# Reshaping a minibinder for CheY, swap by swap

The target is the chemotaxis response regulator CheY from a Nitrospirota bacterium.

Target sequence: MARFMIVDDSIFQRKTLEKMIVQMGWEVVAEASNGREAVERYPNSKPDLVLMDLVMPEMEGIEAVEKILELDKSAKIVVVSSMGYDEIVNKAMSLGAKQFISKPVNLGHAANIIKTVLEEGI

Starting binder: NKEVKELLNEIEQMIKNLKYFDPDELREFVKEWLRRFEKLAKEGGADLDGFIKIFERLLKALDDDDDDMKEDIADEAKEILDEYRKKQ

Predicted starting complex, target first:
Amino acid sequence: MARFMIVDDSIFQRKTLEKMIVQMGWEVVAEASNGREAVERYPNSKPDLVLMDLVMPEMEGIEAVEKILELDKSAKIVVVSSMGYDEIVNKAMSLGAKQFISKPVNLGHAANIIKTVLEEGI
Amino acid sequence: NKEVKELLNEIEQMIKNLKYFDPDELREFVKEWLRRFEKLAKEGGADLDGFIKIFERLLKALDDDDDDMKEDIADEAKEILDEYRKKQ
């Protein structure tokens, strides 16, 4: 059973992603509304994948990606970004994020991306 | 305006995924969006009255369990959103 952390400052986004995760038979084990909370909660929640929003204070999202990967080099991070943040998505990928999902999120498409990332890390 | 753009993205995402949400969830989202629209309107930003009126109607349709009206209002909101983005 895949275990997820959702990091997004929007309650709407967190609930939307949670719905997809639960429908896929996966589990949400932690939520965070900013990068600092994400870094603090990551070690104890032990997620298989982190959905990381970059729309929060941009440096805080990128910093959280970097810090989580410093804590756990095997961390699987999929970033969620508006289409206008191509430079920031590229930065997150260069730091080690596995994939990205564009906003507005299409839940079917997002689920397929996430399945691919979960399977690649085997 | 980043805050307006993010709000419009959330609305579009709700419209695309409308079938996944129960009425209580939709009601909570619409209430939150109305608060954010009202705040933005007070700050003298964008003219968001069309969205405010549409979401007030959506709340009514949700309270009445009127699924046909809910879908029609969502379609109208999509049209307003598309027109707003073309002007930007």

Nothing here was measured: every structure and outcome is a computational prediction.

## 1. What does Met14Glu do in the binder's first helix?

Result: Predicted binding is much weaker. In the starting design, Met14 rests against CheY's Phe12; with glutamate there, the binder has no reliably predicted position on the target. A charged group is probably a poor replacement for a greasy side chain beside this aromatic ring, and the swap is dropped.

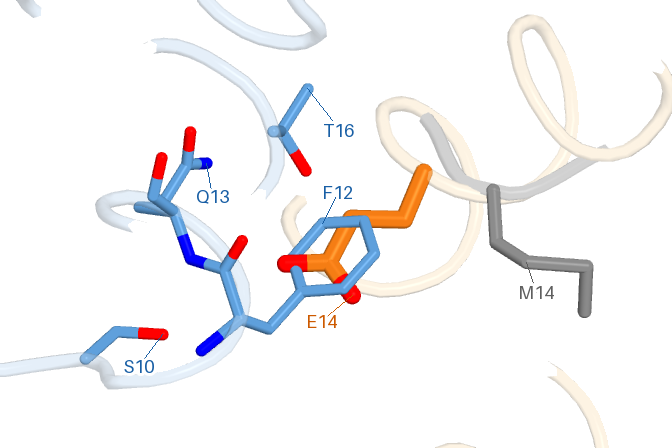
Met14Glu overlaid on the earlier pose, with the old side chain gray, the new one orange, and CheY's Ser10, Phe12, Gln13 and Thr16 blue. The close-ups each come from a single predicted structure, whose polar contacts are dashed; the text goes by what most predictions agree on, which may be fewer bonds.

## 2. What about the opposite charge, Met14Lys?

Result: Again, predicted binding is far weaker than for the starting design. The methionine contact with CheY's Phe12 gives way to an uncertain complex. Since both charges fare badly, the position seems to need a nonpolar side chain.

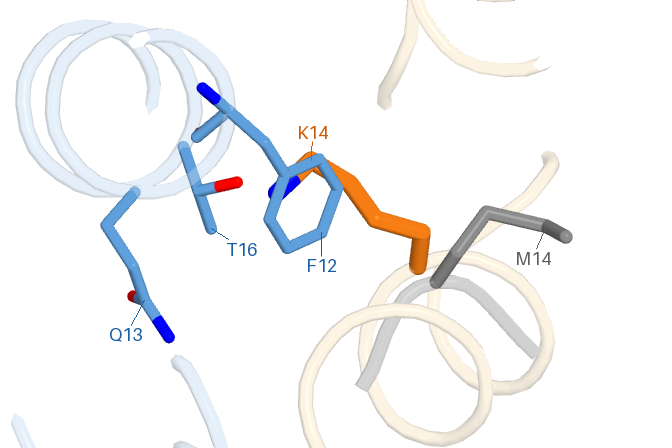
Met14Lys overlaid on the earlier pose, near CheY's Phe12, Gln13 and Thr16.

## 3. How does Lys2Gln/Met14Lys/Phe29Trp fare?

Result: This variant is predicted to bind much more weakly, and no dependable complex emerges. In the starting binder, Lys2 has no lasting target contact, while Phe29 in helix 2 lies against CheY's Phe12 and Lys15. Met14Lys is damaging enough alone that we learn little about the other two swaps.

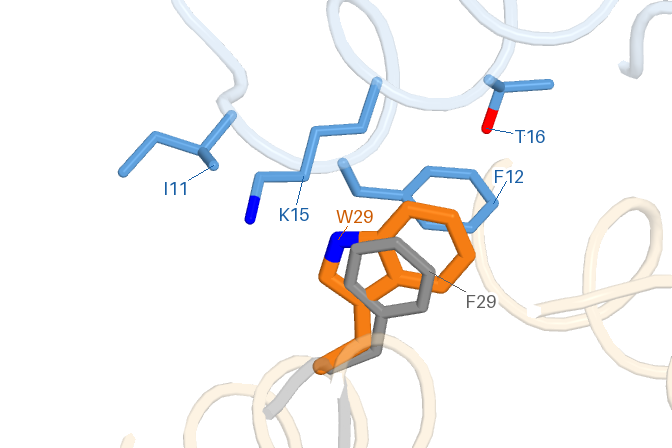
Phe29Trp overlaid on the earlier pose, beside CheY's Ile11, Phe12, Lys15 and Thr16.

## 4. What comes of Asn17Gln/Glu25Met/Phe29Ile?

Result: Predicted binding is about the same, so the starting design stays. The binder's Asn17 hydrogen-bonds to the backbone of CheY's Val105 and touches Leu107. The longer glutamine keeps both contacts, adding a bond to the target's Leu107 backbone and contact with Asn106.

In helix 2, Met25 trades glutamate's salt bridge with CheY's Lys19 for packing against Lys15 and Thr16, while the binder's Asp22 takes over that bridge. Ile29 still reaches the target's Phe12 but no longer Lys15. These gains and losses may cancel.

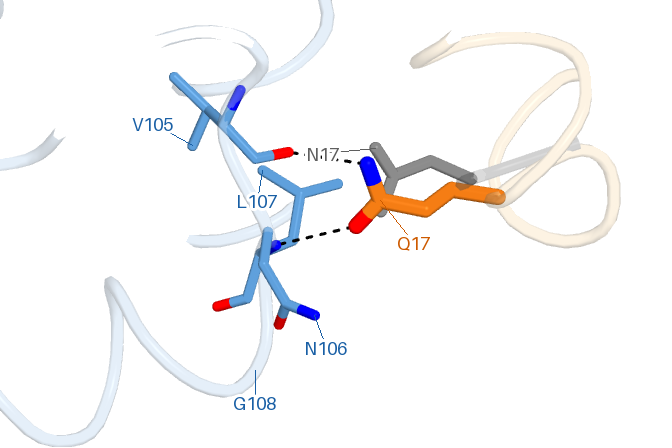
Asn17Gln beside CheY's Val105, Asn106, Leu107 and Gly108.

## 5. Does shortening an acid with Glu25Asp matter?

Result: Predicted binding is stronger, making this the best design so far. Glu25 lies against CheY's Lys19 and pairs with its charge. Aspartate, one carbon shorter, forms salt bridges with both Lys15 and Lys19 of the target, and the binder's Asp22 also engages Lys19. These lysines sit one helical turn apart, and the shorter acid appears better placed to serve both.

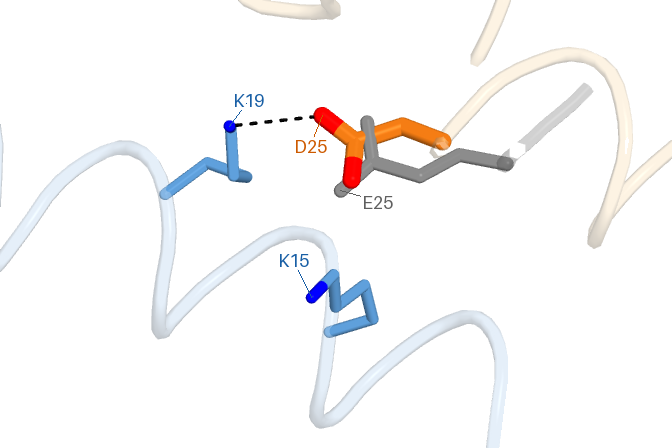
Glu25Asp with CheY's Lys15 and Lys19.

## 6. What is the effect of Glu12Asn/Tyr20Glu/Phe29Trp?

Result: Binding is predicted to be weaker than with Glu25Asp alone. Binder position 12 still meets CheY's Pro104. Where Tyr20 leans on the target's Gln23 and Leu107, however, glutamate only grazes Leu107 and Gly108.

Trp29 keeps phenylalanine's partners, but the binder's Met14 loses CheY's Phe12, and its Phe21 moves from the target's Thr16 and Lys19 to Phe12. The larger ring may crowd its neighbors, though no single swap can be blamed.

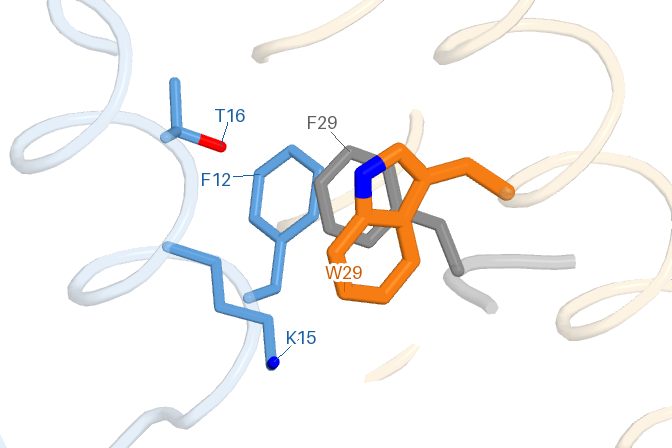
Phe29Trp next to CheY's Phe12, Lys15 and Thr16.

## 7. Where does Tyr20Thr/Asp22Leu/Phe29Asn lead?

Result: Predicted binding is far weaker, and the binder cannot be placed with confidence. The swaps remove the tyrosine ring that meets CheY's Gln23 and Leu107, the loop charge paired with its Lys19, and the phenyl ring against its Phe12 and Lys15. Any of these losses could contribute.

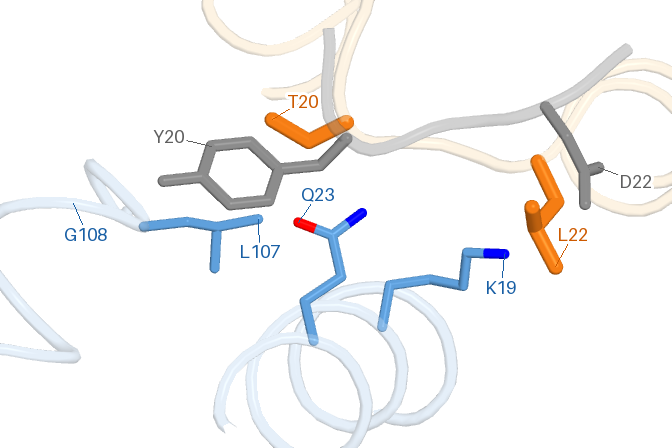
Tyr20Thr/Asp22Leu overlaid on the earlier pose, with CheY's Lys19, Gln23, Leu107 and Gly108.

## 8. What does Glu32Asp change in helix 2?

Result: Predicted binding holds roughly level, and the swap is set aside. Glu32 has no consistent partner, whereas Asp32 touches CheY's Ile11. The binder also shifts: its Glu6 gains a salt bridge with the target's Lys103, but its Gln13 loses hydrogen bonds to CheY's Gln13 and the Val105 backbone. It looks like an even trade.

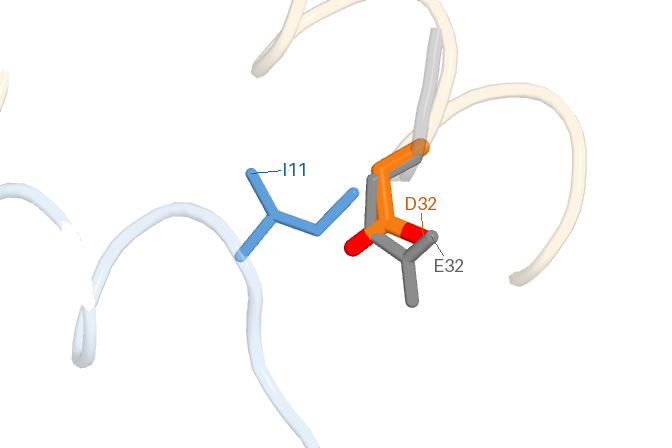
Glu32Asp near CheY's Ile11, with the old binder overlaid on the new pose.

## 9. How does Phe29Met compare?

Result: The prediction is for weaker binding, so Phe29 stays. Methionine keeps the contact with CheY's Phe12 but gives up Lys15. The binder's Met14 also loses the target's Phe12, and its Asp22 loses the bridge to Lys19. A flexible chain may support this patch less well than a rigid ring. The ring is not clearly essential, though, since isoleucine is tolerated alongside other swaps in variant 4.

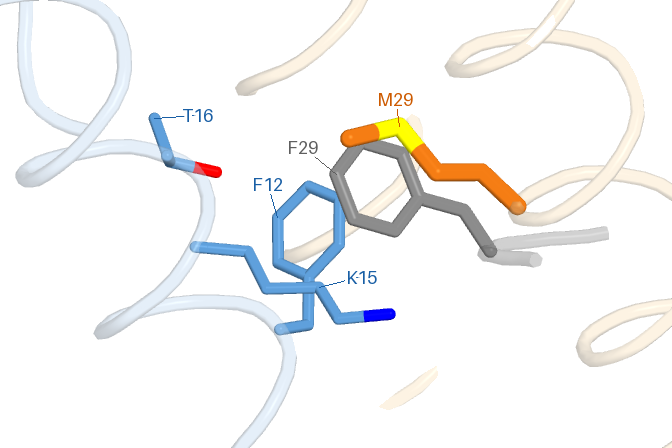
Phe29Met with CheY's Phe12, Lys15 and Thr16.

## 10. What happens with Tyr20Leu at the end of helix 1?

Result: Predicted binding strengthens, and Leu20 joins Asp25 in the best design so far. Tyrosine contacts CheY's Gln23 and Leu107, while leucine settles against Lys19, whose long hydrocarbon stem can suit a nonpolar partner.

The binder's Phe21, Asp25 and Glu28 gain packing against the target's Phe12, Lys15 and Ile11, respectively. A closer fit along this CheY helix seems to outweigh the hydrogen bonds lost between the binder's Asn17 and the target backbone.

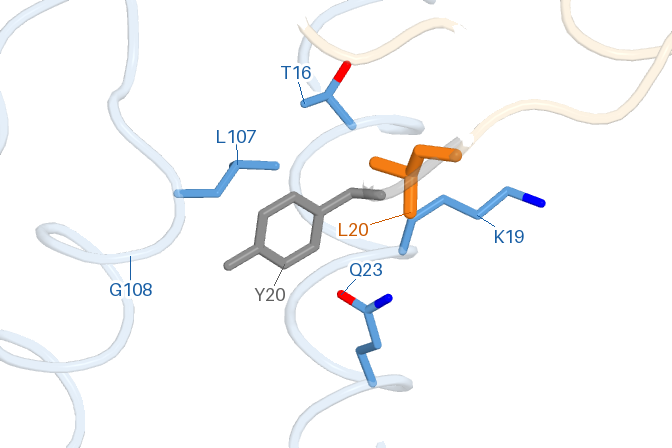
Tyr20Leu among CheY's Thr16, Lys19, Gln23, Leu107 and Gly108.

## 11. What do Asn9Ala/Glu32Asp/Ala74Val do together?

Result: They give stronger predicted binding, and all three are carried forward. Asp32 again picks up CheY's Ile11, while the binder's Asp22 loses its bridge to the target's Lys19. Binder positions 9 in helix 1 and 74 in helix 4 make no persistent target contact before or after. Glu32Asp alone was neutral earlier, so the contacts do not explain the gain.

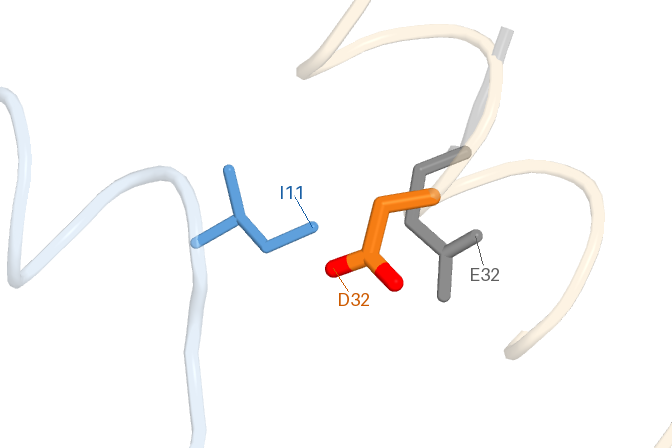
Glu32Asp beside CheY's Ile11.

## 12. What follows from Glu10Asn in helix 1?

Result: Much weaker binding is predicted, so Glu10 stays. Both side chains hydrogen-bond to CheY's Ser10 and touch Phe12, and asparagine replaces packing against the target's Gln13 with a hydrogen bond.

Elsewhere, the binder's Glu6 comes close to CheY's Asp53, a like charge, while its Asp25 and Asp32 lose packing against the target's Lys15 and Ile11. Glutamate's length or charge may help seat the binder as a whole.

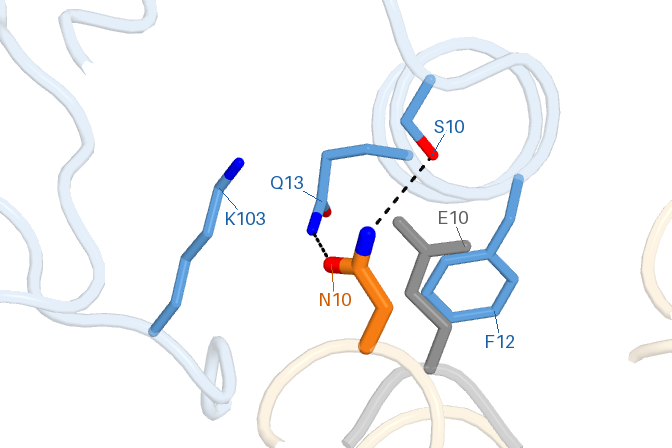
Glu10Asn with CheY's Ser10, Phe12, Gln13 and Lys103.

## 13. How does Asn17Leu play out?

Result: Predicted binding is stronger, and this variant becomes the best design so far. Having lost its hydrogen bonds in variant 10, Asn17 only brushes CheY's Leu107. Leucine packs against that residue, so the gain probably comes from replacing an underused polar group with a hydrophobic contact.

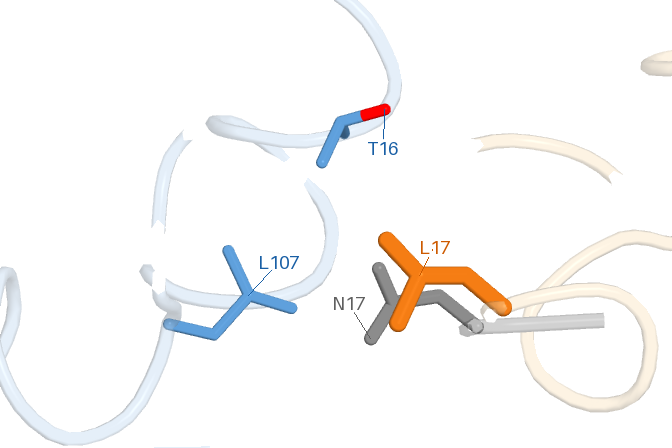
Asn17Leu near CheY's Thr16 and Leu107.

## 14. What about Met14Lys/Phe21Ile/Arg36Tyr?

Result: Predicted binding becomes far weaker, with no trustworthy arrangement of the two proteins. Before the swaps, the binder's Met14 touches CheY's Phe12, its loop residue Phe21 spans the target's Phe12, Lys15, Thr16 and Lys19, and its Arg36 skims CheY's Ser10. Met14Lys is the obvious suspect given variant 2, but losing the broad ring contact could add to the cost.

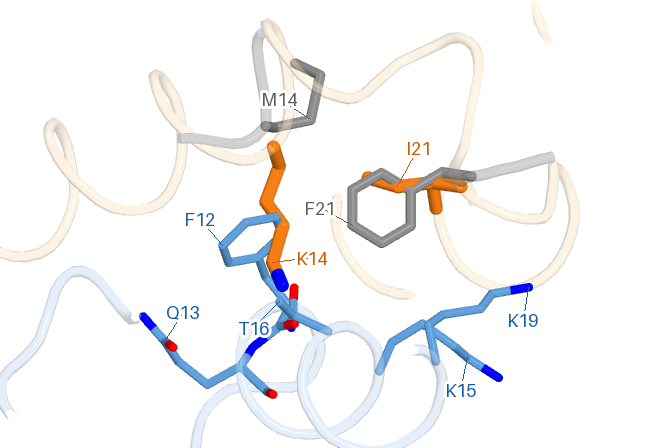
Phe21Ile/Met14Lys overlaid on the earlier pose, with CheY's Phe12, Gln13, Lys15, Thr16 and Lys19.

## 15. Does Asp67Pro in helix 4 make a difference?

Result: Predicted binding is essentially unchanged, and Asp67 stays. Proline can disturb a helix, but neither residue makes regular contact with CheY, which probably explains the indifference.

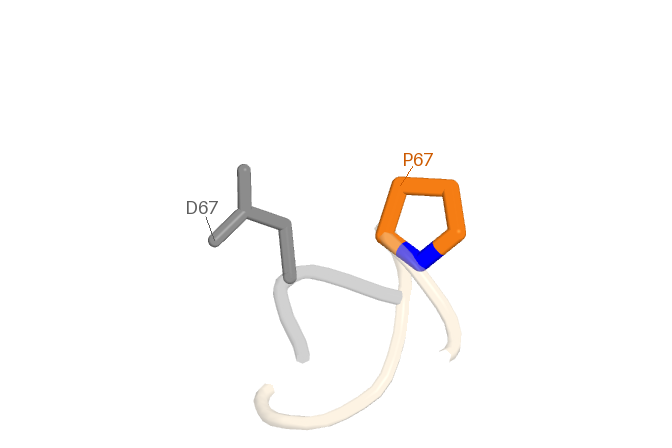
Asp67Pro, with no CheY residue close enough to draw.

## 16. What does reverting with Asp32Glu do?

Result: There is little change in predicted binding, so Asp32 remains. Glutamate keeps the contact with CheY's Ile11, hydrogen-bonds to its backbone and reaches Ser10, while the binder's Phe21 loses the target's Lys19. Either acid seems acceptable, which suggests that the gain in variant 11 involved one or both of its other swaps.

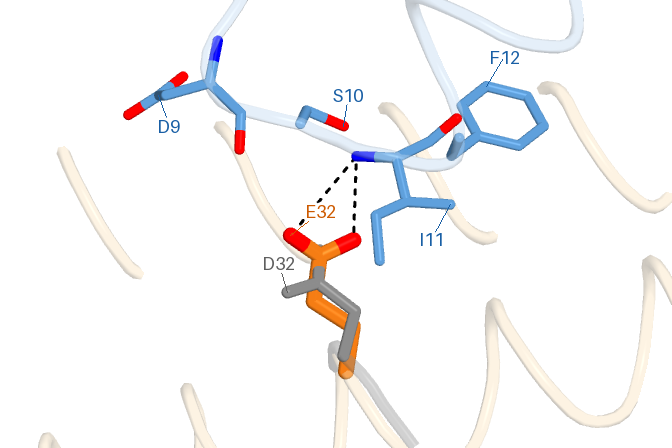
Asp32Glu beside CheY's Asp9, Ser10, Ile11 and Phe12.

## 17. How does Lys39Arg in helix 2 fare?

Result: Predicted binding stays about where it was, and the swap is not kept. It preserves the positive charge at a position where neither side chain steadily engages CheY.

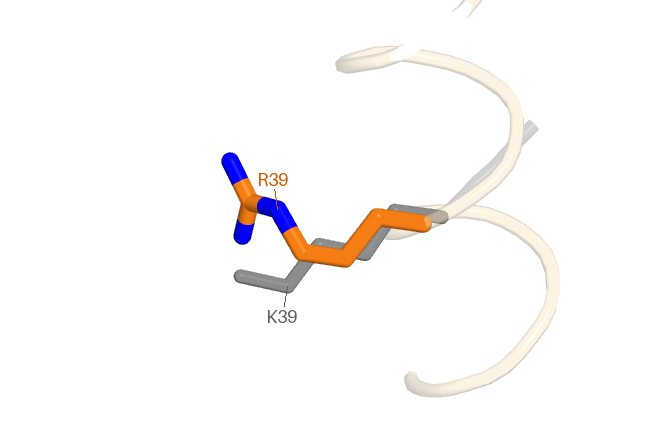
Lys39Arg, with no target residue near enough to show.

## 18. What is the effect of Asp25Ser?

Result: This variant has weaker predicted binding. Asp25 bridges CheY's Lys15 and Lys19, whereas the small, neutral serine hardly reaches Lys15. The backbone of the binder's Leu20 gains a hydrogen bond to the target's Lys19, apparently too little to replace the charge pairing.

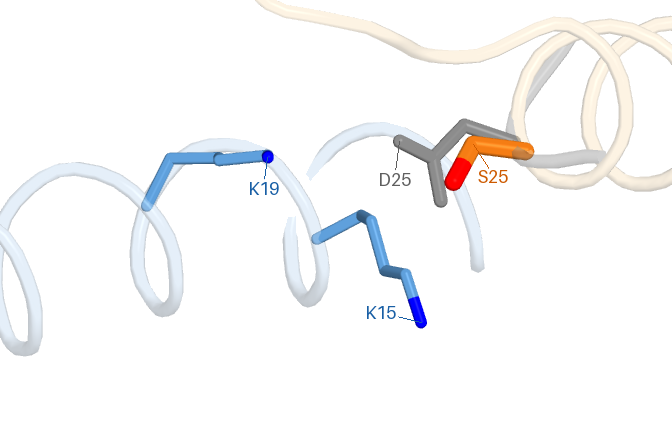
Asp25Ser with CheY's Lys15 and Lys19.

## 19. And what does Asp25Gly do?

Result: Predicted binding is much weaker than for the best design so far. Glycine loses the salt bridges to CheY's Lys15 and Lys19 and holds no other target contact. As in variant 12, the binder's Glu6 approaches the like-charged Asp53 of CheY. Glycine may also loosen helix 2, which could help explain why it costs more than serine.

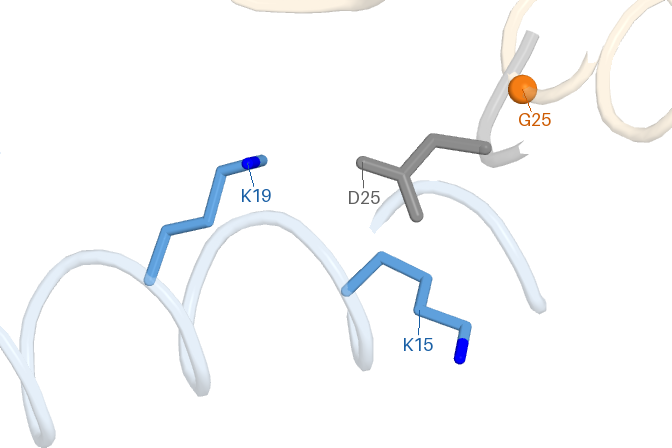
Asp25Gly near CheY's Lys15 and Lys19.

## What this target wants from a binder

The best design overall is variant 13, carrying Asn9Ala/Asn17Leu/Tyr20Leu/Glu25Asp/Glu32Asp/Ala74Val. Its predicted binding is much stronger than the starting design's, and its interface is modelled with confidence.

Final binder: NKEVKELLAEIEQMIKLLKLFDPDDLREFVKDWLRRFEKLAKEGGADLDGFIKIFERLLKALDDDDDDMKEDIVDEAKEILDEYRKKQ

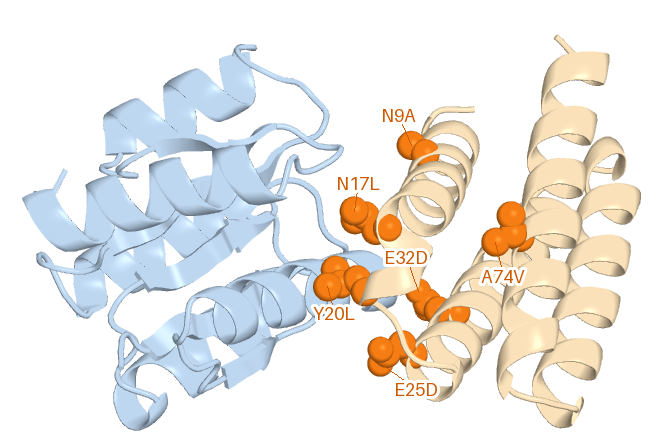
The final complex, with CheY pale blue, the binder pale orange, and side chains that differ from the start as orange spheres.

The predictions favor a largely nonpolar cradle around CheY's Phe12, formed by the binder's Met14, Phe21, Phe29 and Trp33. Single swaps support methionine at 14 and phenylalanine at 29, while the case for the other two rests mainly on their contacts. Polar binder residues line the edge: Glu10 hydrogen-bonds to CheY's Ser10, Gln13 bonds to its Val105 backbone, and Glu6 pairs with its Lys103.

Beyond that cradle, the predictions favor a short acid at binder position 25, bridging CheY's Lys15 and Lys19, and leucines at 17 and 20, against its Leu107 and Lys19. Binder position 32 accepts either acid near the target's Ile11, and the swaps tried at 39 and 67 matter little.

The changes to avoid in the binder, according to the predictions, are a charge at 14, asparagine at 10, methionine at 29, and serine or glycine at 25. Poses that bring its Glu6 close to CheY's Asp53 are also a warning sign, since both variants that show this are predicted to bind much more weakly.